# Fitting an antibody to an acidic loop of a polyketide synthase

Our antibody Fv covers a largely acidic patch of a polyketide synthase: an exposed loop and parts of the helices around it.

Target: MTDRTVDVRVSGEDIERWLMERVSYYLETAVGEIDPGVSLAEYGLESVYAFALCGDIEDKLGVTVEPTLVWDVDTVAALTVHLTGLVAELPSA

Starting antibody: VH: QVQLVQSGAEVKKPGASVKVSCKASGYTFTSASINWVRQAPGQGLEWMGEISPATGITYYDEKFQGRVTMTRDTSISTAYMELSRLRSDDTAVYYCARIHHFMGREDDYWGQGTTVTVSS VL: DIQMTQSPSFLSASVGDRVTITCRASQSISNYLAWYQQKPEKAPKRLIYKASNLQSGVPSRFSGSGSGTEFTLTISSLQPEDFATYYCQQYESYPWTFGQGTKLEIK

A model of the two together, with the target as the first chain:
Amino acid sequence: MTDRTVDVRVSGEDIERWLMERVSYYLETAVGEIDPGVSLAEYGLESVYAFALCGDIEDKLGVTVEPTLVWDVDTVAALTVHLTGLVAELPSA
Amino acid sequence: QVQLVQSGAEVKKPGASVKVSCKASGYTFTSASINWVRQAPGQGLEWMGEISPATGITYYDEKFQGRVTMTRDTSISTAYMELSRLRSDDTAVYYCARIHHFMGREDDYWGQGTTVTVSS
Amino acid sequence: DIQMTQSPSFLSASVGDRVTITCRASQSISNYLAWYQQKPEKAPKRLIYKASNLQSGVPSRFSGSGSGTEFTLTISSLQPEDFATYYCQQYESYPWTFGQGTKLEIK
Repeated sequence: MTDRTVDVRVSGEDIERWLMERVSYYLETAVGEIDPGVSLAEYGLESVYAFALCGDIEDKLGVTVEPTLVWDVDTVAALTVHLTGLVAELPSA
Repeated sequence: QVQLVQSGAEVKKPGASVKVSCKASGYTFTSASINWVRQAPGQGLEWMGEISPATGITYYDEKFQGRVTMTRDTSISTAYMELSRLRSDDTAVYYCARIHHFMGREDDYWGQGTTVTVSS
Repeated sequence: DIQMTQSPSFLSASVGDRVTITCRASQSISNYLAWYQQKPEKAPKRLIYKASNLQSGVPSRFSGSGSGTEFTLTISSLQPEDFATYYCQQYESYPWTFGQGTKLEIK
């Protein structure tokens, strides 16, 4: 019997780091110019890139998310908390 | 007015640990990362790591990995840095700082520094 | 890790002089470089961000330039209050790293 909840390989640190890199990519800036606690709307993230980020999240983490997730949850910090919870709920094989 | 106020000077023996506090005021504590930077006597600035107060997630310089722990308590707007297995070359002034630039919109803010002396 | 190397480590100059401090990154950091000033027994203060932009309240005699791996801080006409130690710092990627510093002393 294998229980994936015991072996948590994808940490909140890994998710936050990856999200910061993806957001900085879409904003065409460096990670050091953004902060996980600041609203993504304040950075001026265009809606096409917010949708693209949702797709990236699904591809990277194997979760399903609402296409409005990035605006509903609004910060990298809040996204990290939300996504960590979704990953923890993924079915064990 | 943004302010970072650190705990007082500490004298420690080799092998001990030290925990420095940094209390933030004048802004929303969770909206900006807190960096820890140290400076040995007569030496340059050395970035140790940072913590995101919203998530508690940390990044450490490889040099301190395994000896440093950065935490925070959002209920009292306070960040902490703990350095273990102290050695004499850990003698330094330790600063907390908000140095993240948020696309040029905010000044940096530094604590007053905490002197930690490690001697036998 | 991105190493930041400053030159010179020490610089002696007179009031009114033009001085230039250079900072070299071990790999490209685009323009995500800051310059800090630190006076004795005080915390550092950021002077310049994004290689060339002055923080509010910083005198116009300070200027920054460069991109990629080579950067300079220039003080066009030194004032008595400019004698300090100067640090560059990259913020392109983790871990953030400082240069070793340049101490600017009165001649």

Every structure and binding outcome here is computed, not measured. Numbering is sequential along each chain. Antibody residues carry VH or VL, and unmarked residues are the target's. Each mutant is made from the best design so far, the incumbent, and compared with it.

## VH I57V + VL Y32F

Problem: VH I57, in CDR-H2, rests against G12, E13 and E16. VL Y32, in CDR-L1, hydrogen-bonds to T29 and touches A30 and E33. How does trimming both change affinity?

Solution: It lowers predicted affinity. No reliable pose emerges, so contacts cannot tell us why.

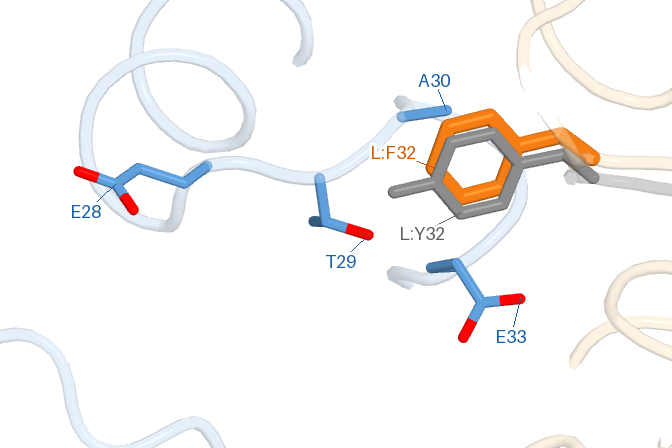
VL Y32F, with the old side chain gray, the new one orange, and target E28, T29, A30 and E33 blue. These views use one predicted model apiece and draw its polar contacts as dashes; the discussion ignores those that don't recur across predictions.

## VH I57F + VH T58A + VH F102S

Problem: VH I57 covers G12, E13 and E16, VH T58 grazes E13, and VH F102, in CDR-H3, meets V38 and Y43. Is this mutant a stronger or weaker candidate?

Solution: Stronger, by prediction, and it becomes the incumbent. VH F57 additionally reaches T80, and VH Y59 hydrogen-bonds to E16. These gains may outweigh the lost packing at VH 102 and the lost bond from VL Y32 to T29.

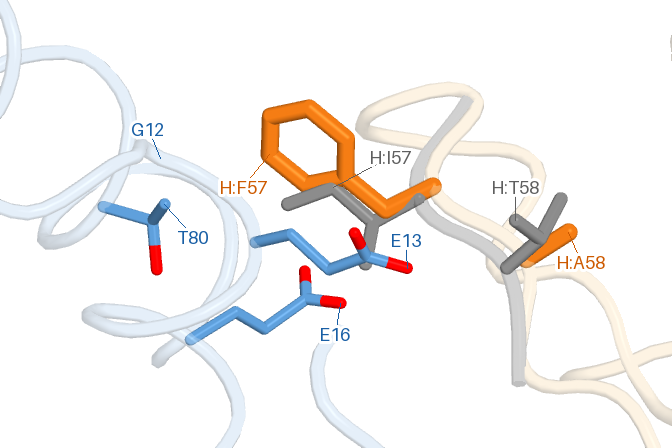
VH I57F + VH T58A beside G12, E13, E16 and T80.

## VH S31D + VH T55S

Problem: VH S31, in CDR-H1, skims D35, G37 and V38. VH T55 hydrogen-bonds to E16 and touches A77. Would you keep this mutant?

Solution: Keep it; modelled binding improves. VH D31 stays peripheral and VH S55 retains both partners. VH S52 now meets P36, while VH Y59 trades E16 for R17 and VH H101 bonds to G32's backbone. Perhaps the interface settles more favorably.

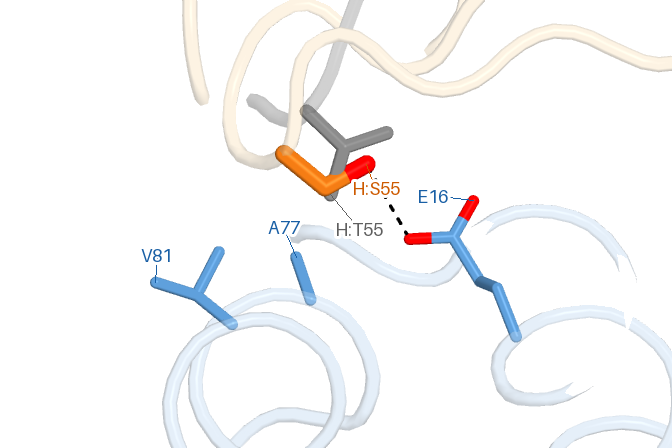
VH T55S beside E16, A77 and V81.

## VH F57R + VH S102H + VH M103P

Problem: VH F57 covers G12, E13 and T80, VH S102 bonds to E33's backbone, and VH M103 leans on Y43. What happens to affinity?

Solution: Predicted affinity falls sharply, with no dependable pose. Arginine may fit the ring's site poorly, but any of the three could be responsible.

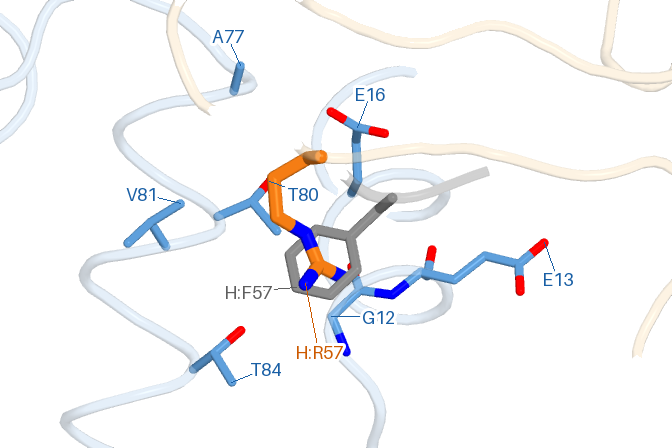
VH F57R beside G12, E13, E16 and T80.

## VH S33R + VH H100D + VH H101R

Problem: VH S33 hydrogen-bonds to D35, VH H100 touches D35, and VH H101 bonds to G32's backbone. Do these charges make a stronger or weaker candidate?

Solution: Far weaker, the model suggests, and its placement is uncertain. The arginines may crowd the loop, and aspartate may repel D35.

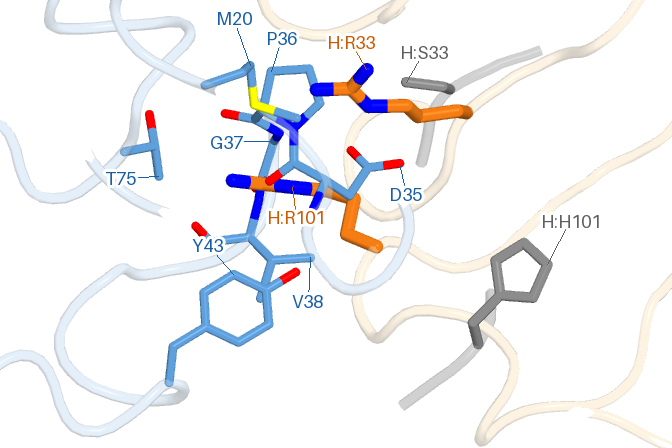
VH S33R + VH H101R laid onto the earlier design's pose, near D35, P36 and Y43.

## VH S33K + VL Y32V

Problem: VH S33 holds D35 through backbone and side chain, while VL Y32 lies against A30 and E33. Keep or drop?

Solution: Drop it; predicted binding suffers badly. VH K33 reaches P36 and I34's backbone, but VL V32 loses E33, and bonds to R17 and G32 disappear elsewhere. Accommodating lysine may displace its neighbors.

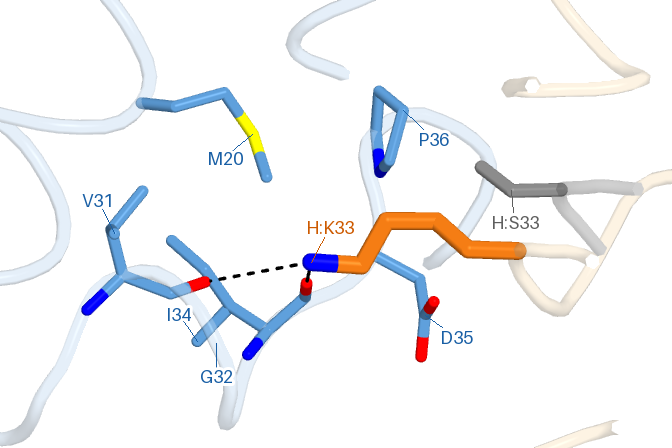
VH S33K beside I34, D35 and P36.

## VH H101S + VH M103P

Problem: VH H101 bonds to G32's backbone, and VH M103 contacts Y43. How do these CDR-H3 changes affect affinity?

Solution: They raise predicted affinity, giving a new incumbent. VH S101 pairs backbone to backbone with G32 and hydrogen-bonds to E33, while VH P103 keeps Y43. VH H100 gains bonds to D35 and I34's backbone, although VH S33 loses one to D35 and VL K50 loses its E33 salt bridge. A smaller side chain and a stiffer loop may allow closer seating.

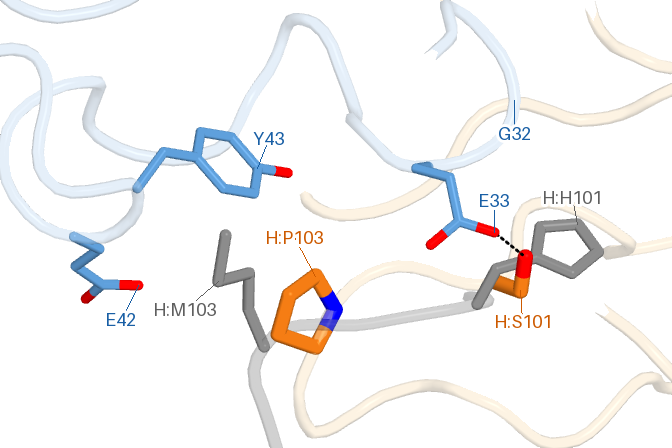
VH H101S + VH M103P beside G32, E33, E42 and Y43.

## VH S102N + VL W96Y

Problem: VH S102 now bonds to D35, Y43 and E33's backbone. VL W96, in CDR-L3, covers V31 and G32. Stronger or weaker?

Solution: Weaker, as computed. VH N102 keeps only the Y43 bond, and VL Y96 scarcely reaches its partners. Either loss could explain it.

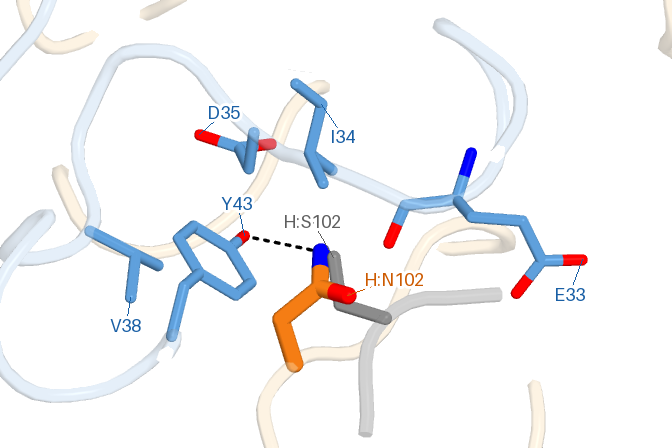
VH S102N beside E33, D35 and Y43.

## VH S33V + VL E92T

Problem: VH S33 now holds D35 by backbone alone, and VL E92 brushes A30 and V31. Would you keep these changes?

Solution: Either way; predicted binding hardly shifts, and the incumbent stays. VH V33 preserves the backbone bond and touches P36, perhaps offsetting the bond VH H100 loses to D35. VL T92 remains peripheral.

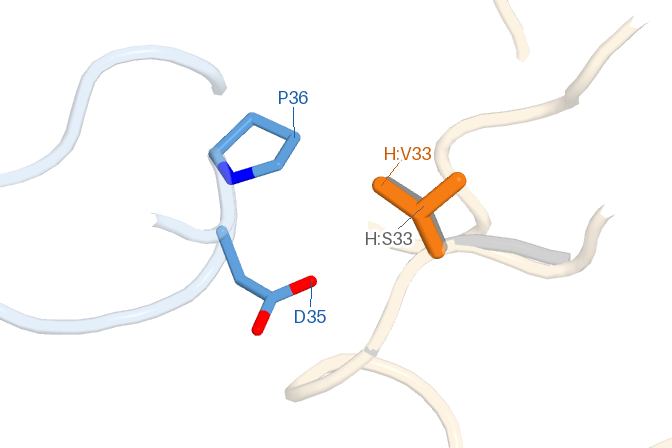
VH S33V beside D35 and P36.

## VH P103A + VL E92S + VL S93N

Problem: VH P103 rests on Y43, while VL E92 and VL S93 only graze the loop around V31. How does affinity respond?

Solution: It is expected to fall. VH A103 and VL N93 make no lasting contact, and VH H100 releases I34 and D35. Proline may have been bracing CDR-H3.

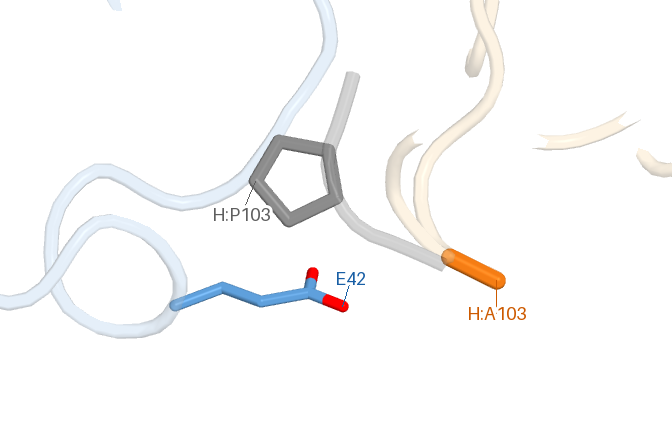
VH P103A near E42, with the old binder laid onto the new pose.

## VH F57L + VH H100Y + VL Y91Q

Problem: VH F57 covers G12, E13 and T80. VH H100 bonds to I34 and D35, and VL Y91 to E33. Is the mutant stronger or weaker?

Solution: Much weaker in the prediction, with no trustworthy pose. Disturbing three contact sites together may be too much.

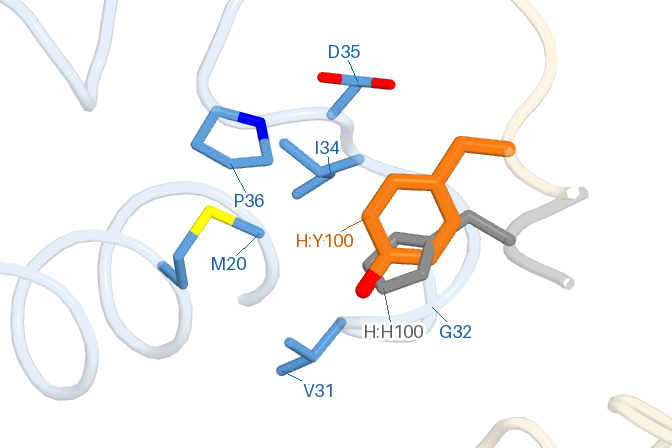
VH H100Y beside G32, I34 and D35.

## VH A54I + VH S101P

Problem: VH A54 lightly touches G37 and A77, while VH S101 bonds to G32 and E33. Keep or drop?

Solution: Drop it; modelled binding suffers greatly, and no clear pose remains. Proline lacks serine's hydroxyl and backbone NH, which plausibly costs hydrogen bonds. Isoleucine may add crowding.

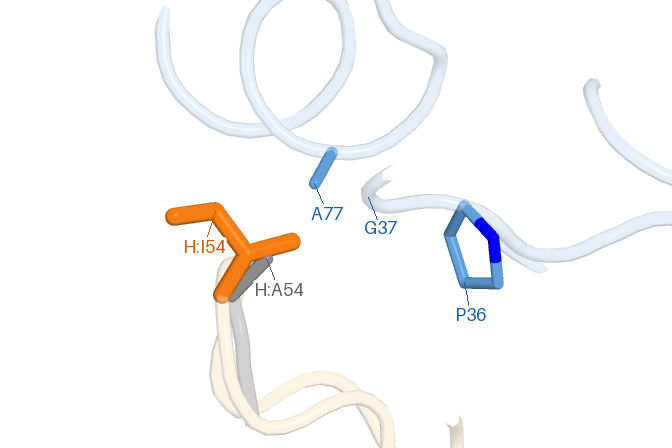
VH A54I laid onto the earlier design's pose, near P36, G37 and A77.

## VH A58S + VH Y59K + VL Y91F

Problem: VH A58 skims E13, VH Y59 bonds to R17, and VL Y91 covers G32 and bonds to E33. What becomes of affinity?

Solution: Computed affinity drops, despite a salt bridge from VH K59 to E16. VL F91 keeps its packing and gains a backbone bond to G32, but has no hydroxyl for E33. Bonds lost there, at R17 and from CDR-H3 probably outweigh the gains.

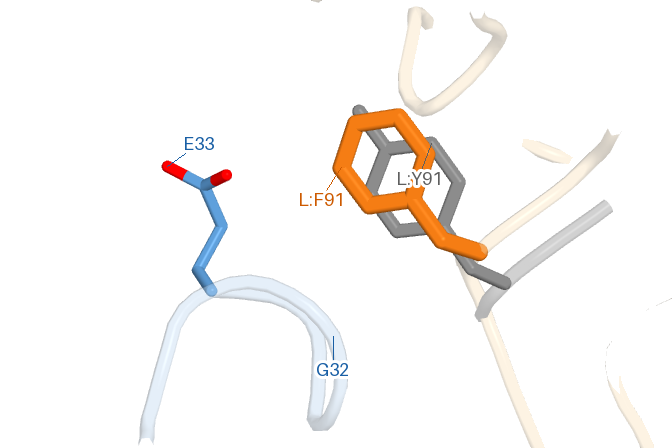
VL Y91F beside G32 and E33.

## VH Y59S + VH H100K

Problem: VH Y59 engages R17, and VH H100 contacts G32, I34 and D35. Stronger or weaker?

Solution: Neither; predicted binding is about equal, so the incumbent stays. VH S59 still bonds to R17, and VH K100 to I34's backbone. CDR-H3 loses several hydrogen bonds, but lysine's charge near D35 may compensate.

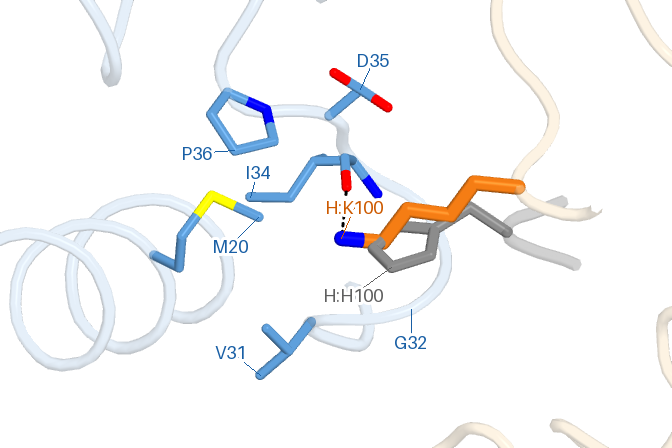
VH H100K beside G32, I34 and D35.

## VH A32H + VH S101Y + VL Y32I

Problem: VH A32 grazes D35, and VH S101 bonds to G32 and E33. VL Y32 bonds to E28's backbone and covers T29, A30 and E33. Would you keep this one?

Solution: Drop it; predicted binding is far poorer. VH H32 stays peripheral, VH Y101 touches E33 without bonding, and VL I32 retains only A30. Lost polar contacts and reach are likely causes.

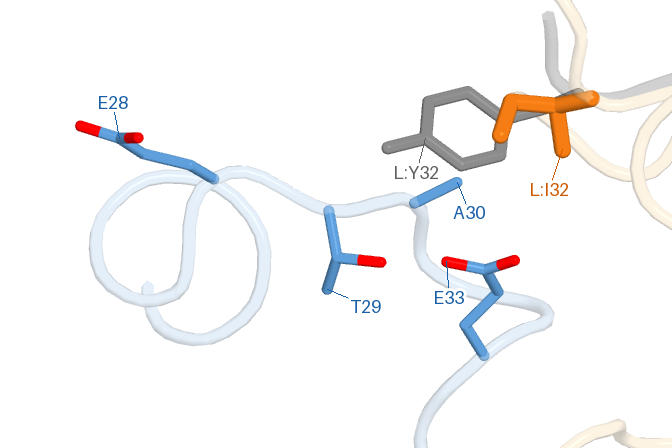
VL Y32I beside E28, T29, A30 and E33.

## What this target wants

The best design carries VH S31D + T55S + I57F + T58A + H101S + F102S + M103P, with VL unchanged. It is predicted to bind far better than the start, with moderate confidence in its interface.

Final antibody: VH: QVQLVQSGAEVKKPGASVKVSCKASGYTFTDASINWVRQAPGQGLEWMGEISPASGFAYYDEKFQGRVTMTRDTSISTAYMELSRLRSDDTAVYYCARIHSSPGREDDYWGQGTTVTVSS VL: DIQMTQSPSFLSASVGDRVTITCRASQSISNYLAWYQQKPEKAPKRLIYKASNLQSGVPSRFSGSGSGTEFTLTISSLQPEDFATYYCQQYESYPWTFGQGTKLEIK

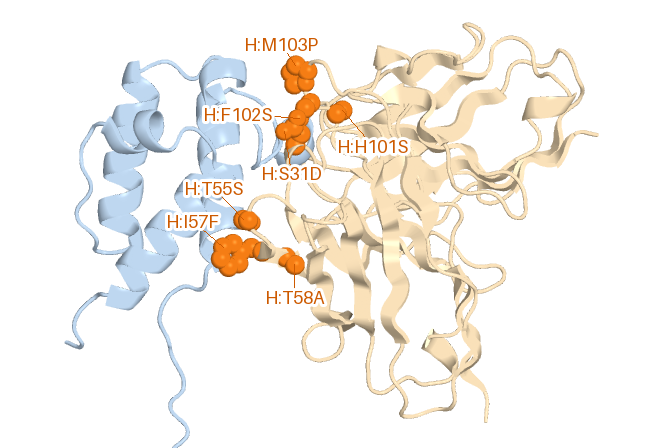
The final complex, with target pale blue, binder pale orange and changed side chains as orange spheres.

Every mutant combines changes, so individual preferences remain inferences. The predictions favor a CDR-H3 that hydrogen-bonds along G32 to D35: histidine at VH 100 (lysine seems tolerated), serines at VH 101 and VH 102, and proline at VH 103 against Y43, though proline does not help in every combination.

They also favor aromatics around that core. VL Y32, VL Y91, VL Y94 and VL W96 line the loop, while VH F57 and VH Y59 meet the helices and VH S55 offers E16 a hydroxyl.

They argue against long cationic side chains at VH 33, bulk or proline at VH 101, and trimming the VL aromatics. Acidic as this surface is, well-placed hydrogen bonds appear to matter more than added positive charge.